# Side-chain swaps in a nanobody against an exosortase system-associated protein

The target is a TIGR04073 family exosortase system-associated protein from Methylococcaceae.

Target sequence: MKQFRTLTLATAFALMTLASGAQADSAQKFGRGLAGMTCGVLELPGNIVKETRAKGPIGIPVGLALGVGMIVTRELVGVYEFLTAPFPVPPGFRPILSPEYPWDYFK

Starting nanobody, numbered sequentially along the chain: EVQLVESGGGQVETGGSLRLSCQASGSLFALMSTAWFRQRPGKEREFVATIAPVGVGPTYGSSVKGRFTISRDNAKSTVYLQMNSLKPEDTAVYYCYAGYYDDESWGQGTQVTVSS

Backbone model:
């Protein structure tokens, strides 16, 4: 077997591995968008928990204020990620929001 | 980082009205949740009012409900607190709050004094 055929097989395998990685990243972005669209209401209790842990009792009204705004943001970003899932925008299929999923506030 | 500057405070007679303004600097004001808090003399800071992004669904503290109105103007990046039927117990330093994500800012506070 000549070195040329070995390099061709290695190149084809590497390309298939890269394509599988991009497809998996696209699928993760799709699922993240769907989670944001369906579970965005969790931003309200999530931000209350986050702010109360950080600030004590005054964090309750602060978390309420932040949470109401974040429901809207999570829903809009969720729609964006869902509709643009096949495309690496932002580059690398990176999450736009932190926490990445609405339920992560409770972990 | 968002910078907040309050204005409109001062002295007013019981039953009078004032309008507080809070000017925000920076981008993304339209996405920020905004609120007013106050600190009465010798008391802890307390909640007054909040309004969600895009000006939907304001919420008020029980002691000010029906008398105070929060509003926002996204074109001017400003949040307002209209205070009507003022009482001496409304005397406090009023603080503007704006938050988005992990970014939050408090204003420097503006004094409101309601005299008898």
């Amino acid at each position: 077997m000549k070195q040329f055929r070995t390099l061709t097989l290695a190149t084809a395998f590497a390309l298939m591995t890269l394509a599988s990685g991009a497809q998996a990243d696209s699928a993760q972005k799709f699922g993240r968008g769907l989670a944001g669209m369906t579970c965005g209401v969790l931003e309200l209790p999530g931000n209350i928990v986050k702010e109360t842990r950080a600030k004590g009792p005054i964090g309750i009204p602060v978390g309420l204020a932040l949470g109401v705004g974040m429901i809207v943001t999570r829903e809009l970003v969720g729609v964006y990620e869902f509709l643009t899932a096949p495309f690496p925008v932002p580059p690398g299929f990176r999450p736009i929001l932190s926490p990445e999923y609405p339920w992560d506030y409770f972990k | 980082e968002v910078q907040l500057v309050e204005s409109g405070g001062g002295q007013v007679e019981t039953g009078g009205s004032l309008r507080l303004s809070c000017q925000a600097s920076g981008s993304l004001f339209a996405l920020m949740s905004t609120a007013w808090f106050r600190q009465r003399p010798g008391k802890e800071r307390e909640f007054v009012a909040t309004i969600a992004p895009v000006g939907v669904g304001p919420t008020y503290g029980s002691s000010v409900k029906g008398r105070f109105t929060i509003s926002r103007d996204n074109a001017k990046s400003t949040v307002y607190l209209q205070m009507n039927s003022l009482k001496p117990e409304d005397t406090a330093v009023y603080y503007c709050y704006a938050g988005y994500y992990d970014d939050e800012s408090w204003g420097q506070g503006t004094q409101v004094t309601v005299s008898s």

Every structure and every effect on binding described here comes from computation, not from experiment.

## Design 1: positions 97 and 102

The swaps are Y to H at position 97 and D to L at position 102, both in the nanobody's CDR3. Y97 rests against the target's V62 and L66, and D102 forms a salt bridge with target K50.

Built from the starting nanobody, this design is predicted to be the weaker binder. The model cannot place it reliably. Losing a charge pair or shrinking a hydrophobic contact could each be responsible.

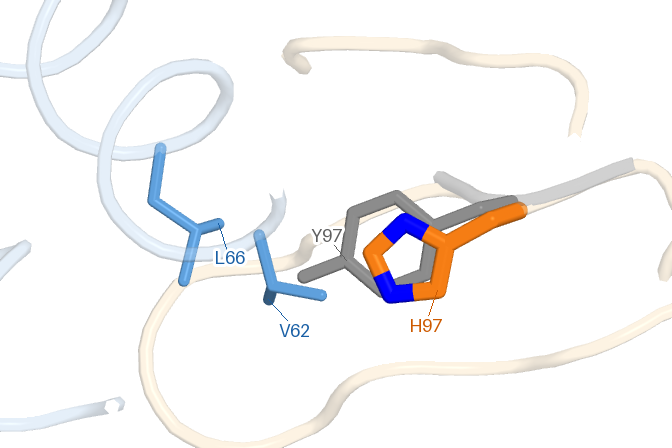
Y to H at position 97, overlaid on the earlier pose near target V62 and L66, with the old side chain gray, the new one orange and target residues blue. Dashes in these pictures mark polar contacts in a single prediction; the text follows the consensus of the predictions, so the two can differ.

## Design 2: positions 33 and 101

Next come S to I at position 33 in CDR1 and Y to L at position 101 in CDR3. S33 hydrogen-bonds to the target's backbone at A65 and G69. Y101 lies against target M70, L97 and S98, bonds to the S98 backbone, and uses its own backbone to bond with target K50.

In terms of predicted binding, the pair is a step backward from the parent, here still the starting nanobody. Its placement is uncertain. Neither new side chain can hydrogen-bond, though their effects cannot be separated.

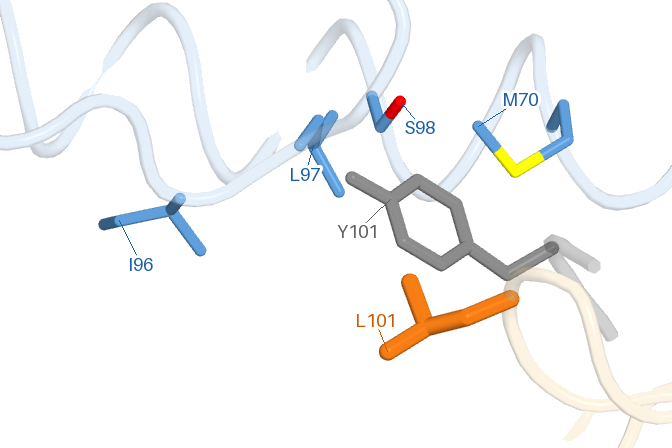
Y to L at position 101, with target M70, I96, L97 and S98.

## Design 3: position 101

The swap is Y to G at position 101, removing the side chain that meets target M70, L97 and S98.

The computed verdict is stabilizing for binding, and this design becomes the parent. G101 keeps the backbone bond to target K50. Binder S33 gains a bond to the target's L66 backbone, while Y97 loses touch with L66. The bulky ring may have cost more to accommodate than its contacts repaid.

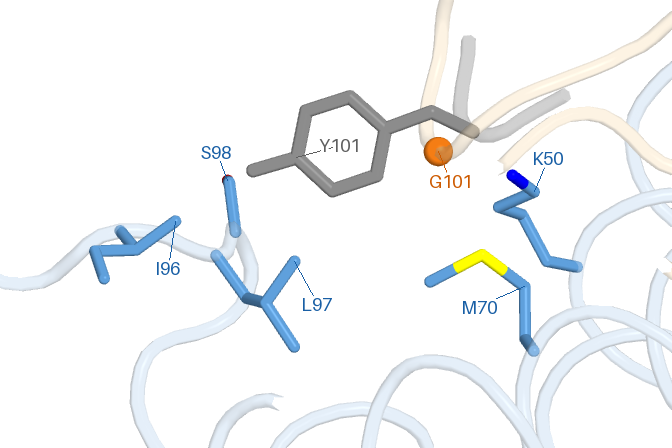
Y to G at position 101, with target K50, M70, L97 and S98.

## Design 4: position 97

This design swaps Y to W at position 97, where the tyrosine now touches only target V62.

It is expected to grip the target about as firmly as the parent, which stays. W97 reaches both V62 and L66, and binder V56 meets target V68. However, binder W106 leaves V62 and S33 loses its bond to L66, so the larger ring seems merely to trade contacts.

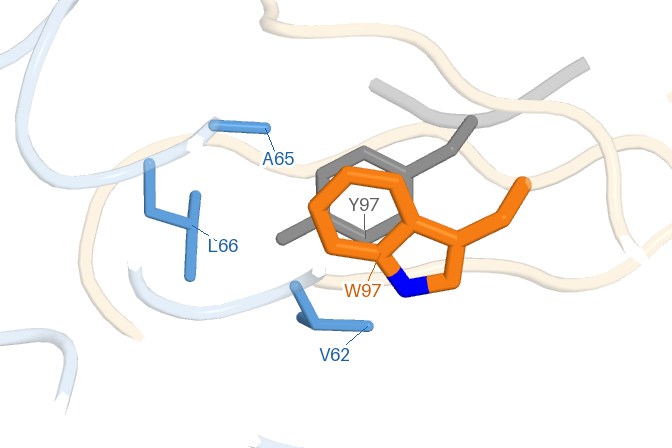
Y to W at position 97, with target V62, A65 and L66.

## Design 5: positions 33 and 50

The swaps are S to M at position 33 and T to V at position 50 in CDR2. S33 bonds to the backbone of target A65, L66 and G69, while T50 sits against A65.

The model rates this a far worse binder than the parent and finds no dependable arrangement for it. Both swaps remove a hydroxyl, and methionine may also be too long to fit so near the target helix.

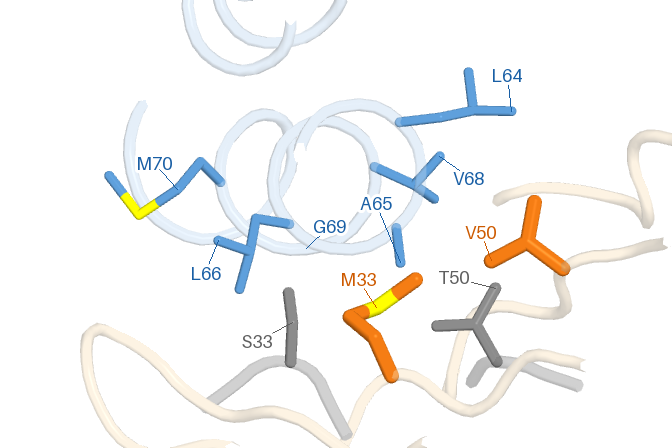
S to M at position 33 and T to V at position 50, with target A65, L66, V68 and G69.

## Design 6: positions 33 and 50

Here S to T at position 33 accompanies T to V at position 50. Both old residues face target A65, with S33 also bonding to L66 and G69.

Made from the same parent, this design is predicted to be the weaker binder, again without a trustworthy position on the target. The loss is smaller than with methionine, perhaps because threonine is short and keeps a hydroxyl. Either its extra methyl or the valine could explain the remaining penalty.

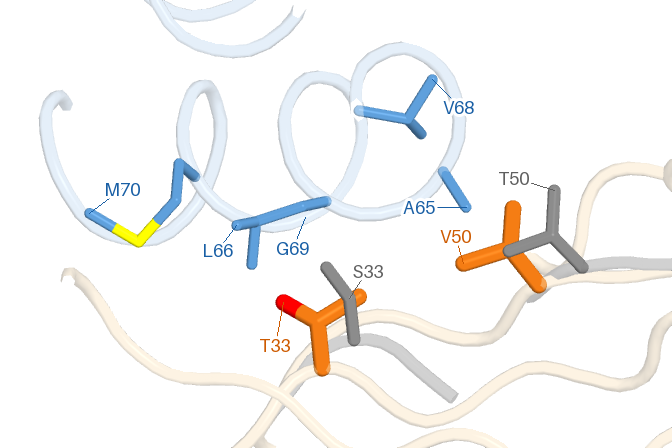
S to T at position 33 and T to V at position 50, with target A65, L66 and G69.

## Design 7: position 99

The swap is G to R at position 99 in CDR3, where glycine only grazes target L66.

For predicted binding, this is neither a gain nor a loss, and the parent stays. R99 forms a salt bridge with target E51, hydrogen-bonds to N47 and leans on K50 and L66. The nanobody shifts, gaining contacts through its P53 and Y100 but losing the bonds from S33 to the target backbone. That loss plausibly cancels the gains.

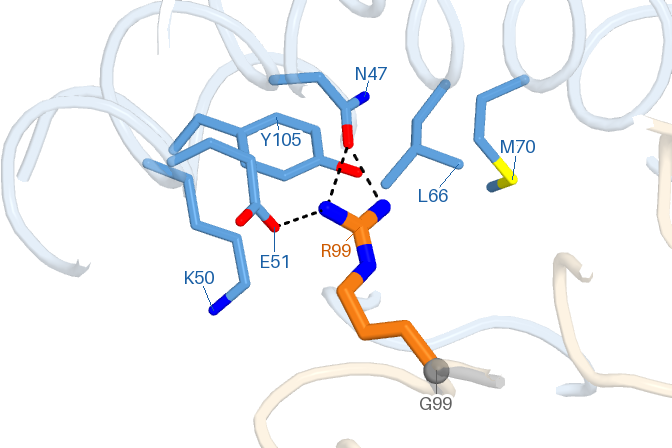
G to R at position 99, with the old binder overlaid on the new pose beside target N47, K50, E51 and L66.

## Design 8: position 31

This design swaps L to V at position 31 in CDR1. The backbone of L31 hydrogen-bonds to target T73.

The computed effect on binding is neutral, so the swap is not kept. V31 has no lasting contact and S33 loses its bond to target L66, while binder Y97 and Y100 pick up L66 and M70, respectively. The bond from position 31 appears dispensable.

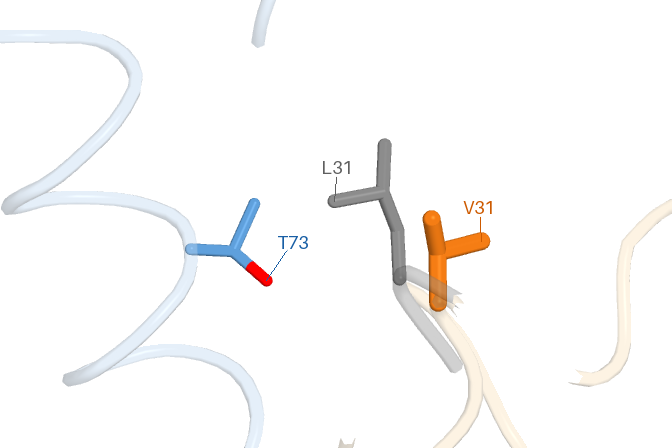
L to V at position 31, with target T73.

## Design 9: positions 54 and 100

The swaps are V to Y at position 54 in CDR2 and Y to F at position 100 in CDR3. V54 has no consistent target contact, and Y100 touches target T73 and L97.

The resulting binder is predicted to grip far more firmly, and it becomes the parent. Y54 lies across target V72, T73 and L76 and hydrogen-bonds to T73, while F100 meets M70 and T73. Binder F37 gains target I58, though S33 keeps only its bond to A65. Tyrosine suits a greasy helix face containing a polar threonine, but the two swaps share the credit.

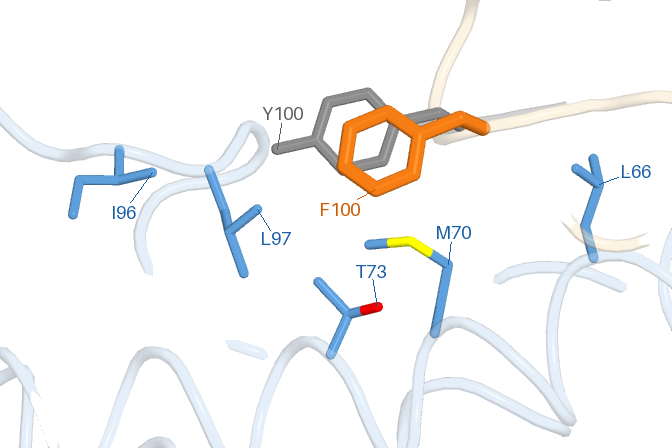
Y to F at position 100, with target M70, T73 and L97.

## Design 10: position 101

The swap is G to P at position 101, whose backbone bonds to target K50.

Toward this target, the design is modelled as a far worse binder than the parent. P101 touches target M70, but the K50 bond disappears. Binder Y54 loses V72 and its bond to T73, and F100 loses M70. Proline restricts backbone angles, so it probably reshapes CDR3 and disturbs the wider fit.

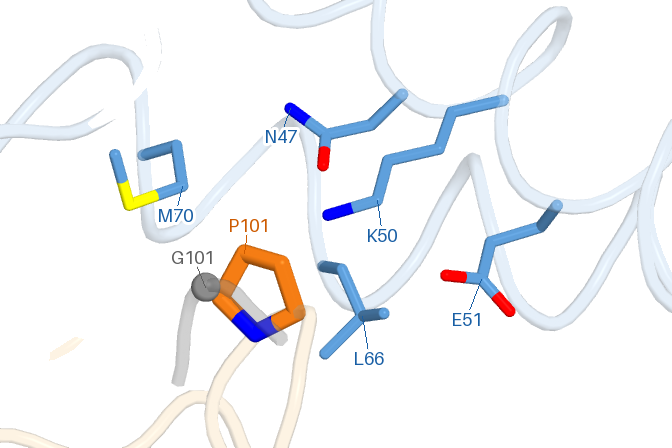
G to P at position 101, with target K50, L66 and M70.

## Design 11: positions 33 and 102

This design pairs S to K at position 33 with D to G at position 102. S33 bonds to the target's A65 backbone, and D102 pairs with target K50.

It is predicted to bind far more weakly than the parent, and its docking is unresolved. Lysine brings a long, charged side chain to a largely nonpolar surface, while glycine gives up the salt bridge. Either could be costly.

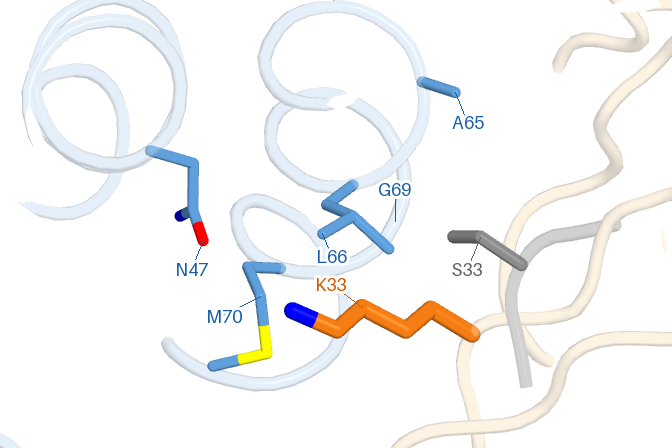
S to K at position 33, with target A65, L66, G69 and M70.

## Design 12: positions 50 and 99

The swaps are T to L at position 50 and G to F at position 99. T50 contacts target A65, and G99 just brushes target L66.

In computed binding, this is a large step backward, with no reliable placement. Added bulk may hold the nanobody off the helix. Position 99 accepted flexible arginine with a shift, so size alone there is an incomplete explanation.

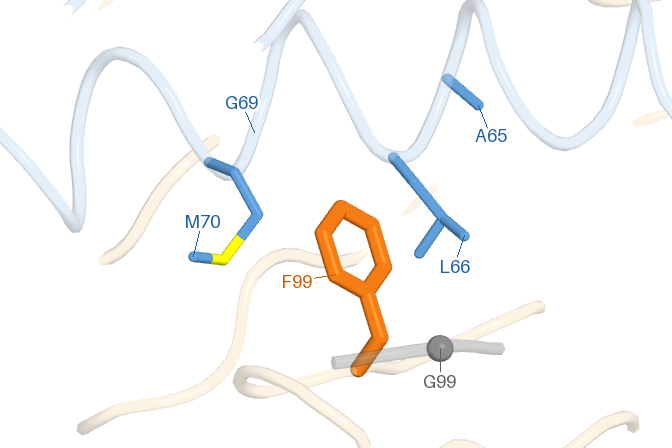
G to F at position 99, with target A65, L66, G69 and M70.

## Design 13: position 33

The only swap is S to Q at position 33, replacing the serine that bonds to the target's A65 backbone.

The predicted effect is strongly destabilizing for binding, and no convincing complex emerges. This time position 33 alone is responsible. Glutamine can hydrogen-bond, so polarity is evidently not enough, and the site probably needs a very short side chain.

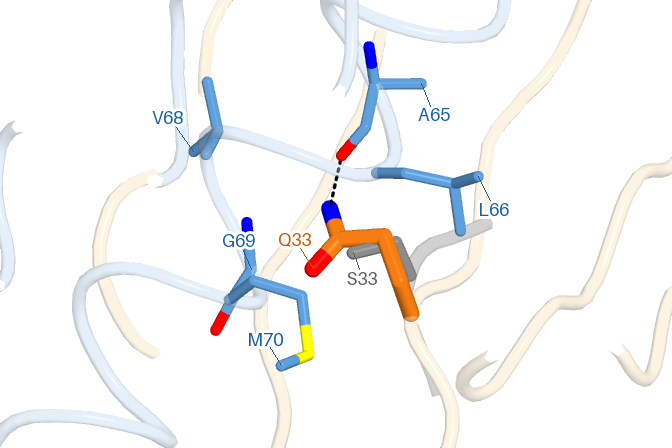
S to Q at position 33, with target A65, L66, V68 and G69.

## Design 14: positions 53 and 54

The swaps are P to N at position 53 and Y to H at position 54. P53 rests on target G69, while Y54 covers V72, T73 and L76 and bonds to T73.

This binder is expected to hold the target far less firmly than the parent. N53 only skims G69 and T73, and H54 only skims V72 and L76. Binder S33 regains its G69 bond, apparently too little to offset the looser hydrophobic fit of CDR2.

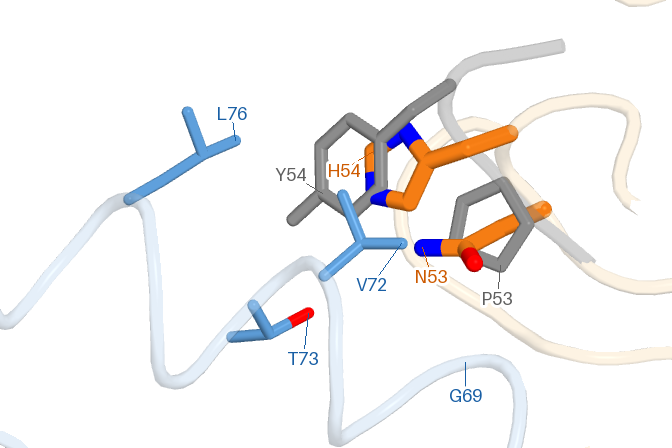
P to N at position 53 and Y to H at position 54, with target G69, V72, T73 and L76.

## Design 15: positions 50 and 102

Here T to K at position 50 joins D to Y at position 102. Binder T50 touches target A65, and D102 forms the salt bridge to target K50.

The prediction is a far worse binder than the parent, with no settled position on the target. Burying a charge beside A65 and removing the salt bridge are both plausible causes.

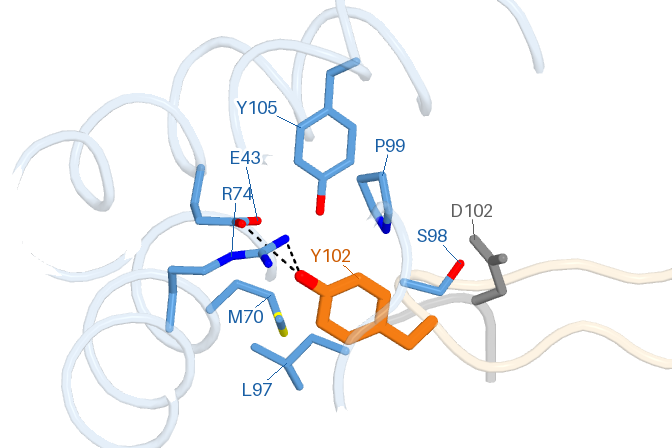
D to Y at position 102, with target M70, R74, L97, S98 and Y105.

## Design 16: position 101

The swap is G to N at position 101, where glycine offers only its backbone bond to target K50.

This design is predicted to be the stronger binder and becomes the parent. N101 keeps that bond, contacts target M70, L97 and S98, and bonds to the S98 backbone. Binder D102 also bonds to S98, and F100 trades M70 for L97. Asparagine recovers the original tyrosine's contacts, perhaps without the cost of fitting a large ring.

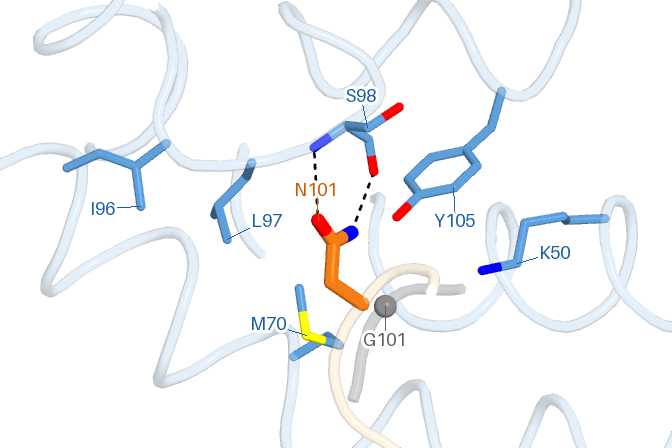
G to N at position 101, with target K50, M70, L97 and S98.

## Design 17: positions 32 and 52

The swaps are M to Y at position 32 in CDR1 and A to P at position 52 in CDR2. M32 makes no persistent target contact, and A52 touches target V68.

In terms of modelled binding, the pair is an improvement, and both swaps carry forward. Y32 has no persistent contact either, and P52 still touches V68. Binder V56 loses V68, and F100 loses target L97. These contacts do not explain the gain, though one or both swaps might steady the loops.

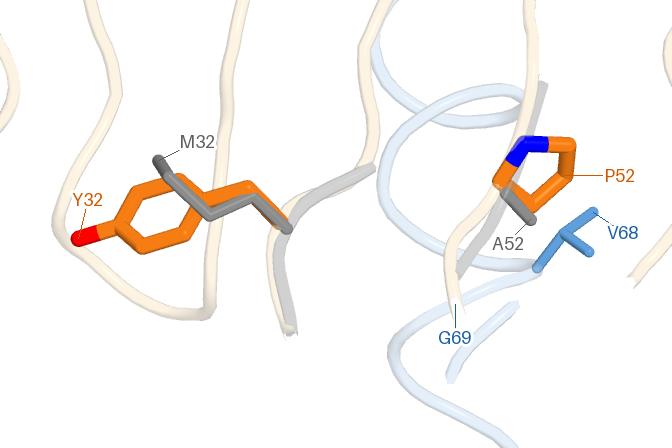
A to P at position 52 and M to Y at position 32, with target V68 and G69.

## Design 18: positions 35 and 54

This design combines A to P at position 35 in CDR1 with Y to R at position 54. A35 lightly touches target A65, while Y54 lies on V72 and L76 and bonds to T73.

The computed verdict is strongly destabilizing for binding, and the complex cannot be modelled with confidence. Proline may distort the nanobody's strand, and arginine puts a charge against hydrophobic residues.

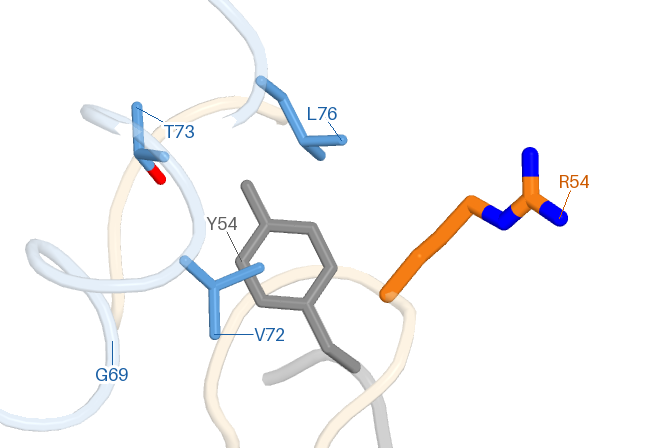
Y to R at position 54, with target G69, V72, T73 and L76.

## Design 19: position 54

The swap is Y to K at position 54, replacing the ring that meets target V72, T73 and L76.

The binder is predicted to grip less firmly than the parent, which stays. K54 finds no stable contact. This single swap shows that the tyrosine contributes, probably because its broad ring and hydroxyl match the patch better than a flexible, charged chain does.

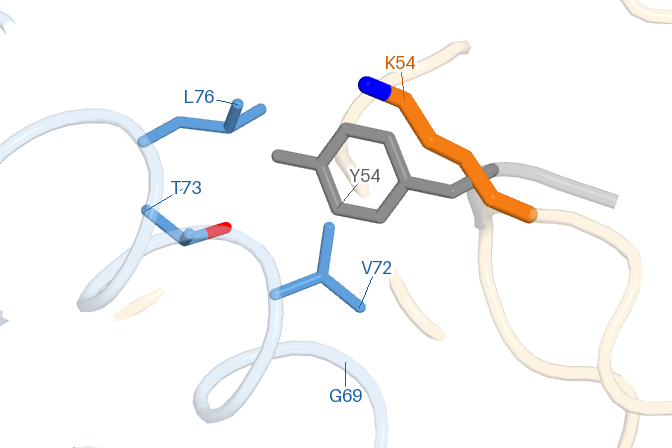
Y to K at position 54, with target G69, V72, T73 and L76.

## The final design

Design 17 is the best overall, with a confidently modelled interface and far better predicted binding than the start. It carries Y32, P52, Y54, F100 and N101.

Final sequence: EVQLVESGGGQVETGGSLRLSCQASGSLFALYSTAWFRQRPGKEREFVATIPPYGVGPTYGSSVKGRFTISRDNAKSTVYLQMNSLKPEDTAVYYCYAGFNDDESWGQGTQVTVSS

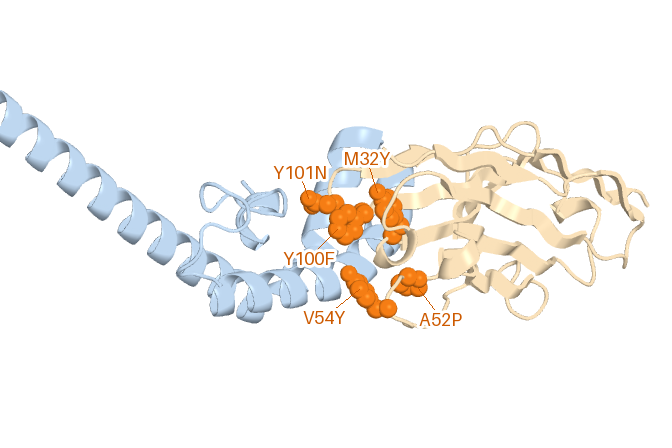
The whole final complex, with the target pale blue, the binder pale orange and side chains that differ from the start as orange spheres.

## What this target wants from a binder

The predictions favor a close fit along the target's mostly hydrophobic helical surface from I58 to L76. The binder's F37, F47, Y97 and W106 cover the end around target I58, P61 and V62. In the middle, compact residues face target A65, V68 and G69: binder S33, T50, P52 and P53. Serine at 33 looks especially important, since every design replacing it scores as a predicted loss, although only glutamine is tested alone.

At the far end, the predictions favor tyrosine at 54 for target V72, T73 and L76, alongside phenylalanine at 100. At 101 they favor a small polar side chain, asparagine, which reaches the target's loop at L97 and S98 while its backbone bonds to K50. Binder D102 and E104 pair with target K50 and K55. Keeping D102 is prudent, though it is only ever replaced together with another residue.

The predictions argue against bulk or charge at 33 and probably at 50, positive charge at 54, and proline at 101. They also caution against chasing new contacts: tryptophan at 97 and arginine at 99 both add some, displace others, and leave computed binding about where it was.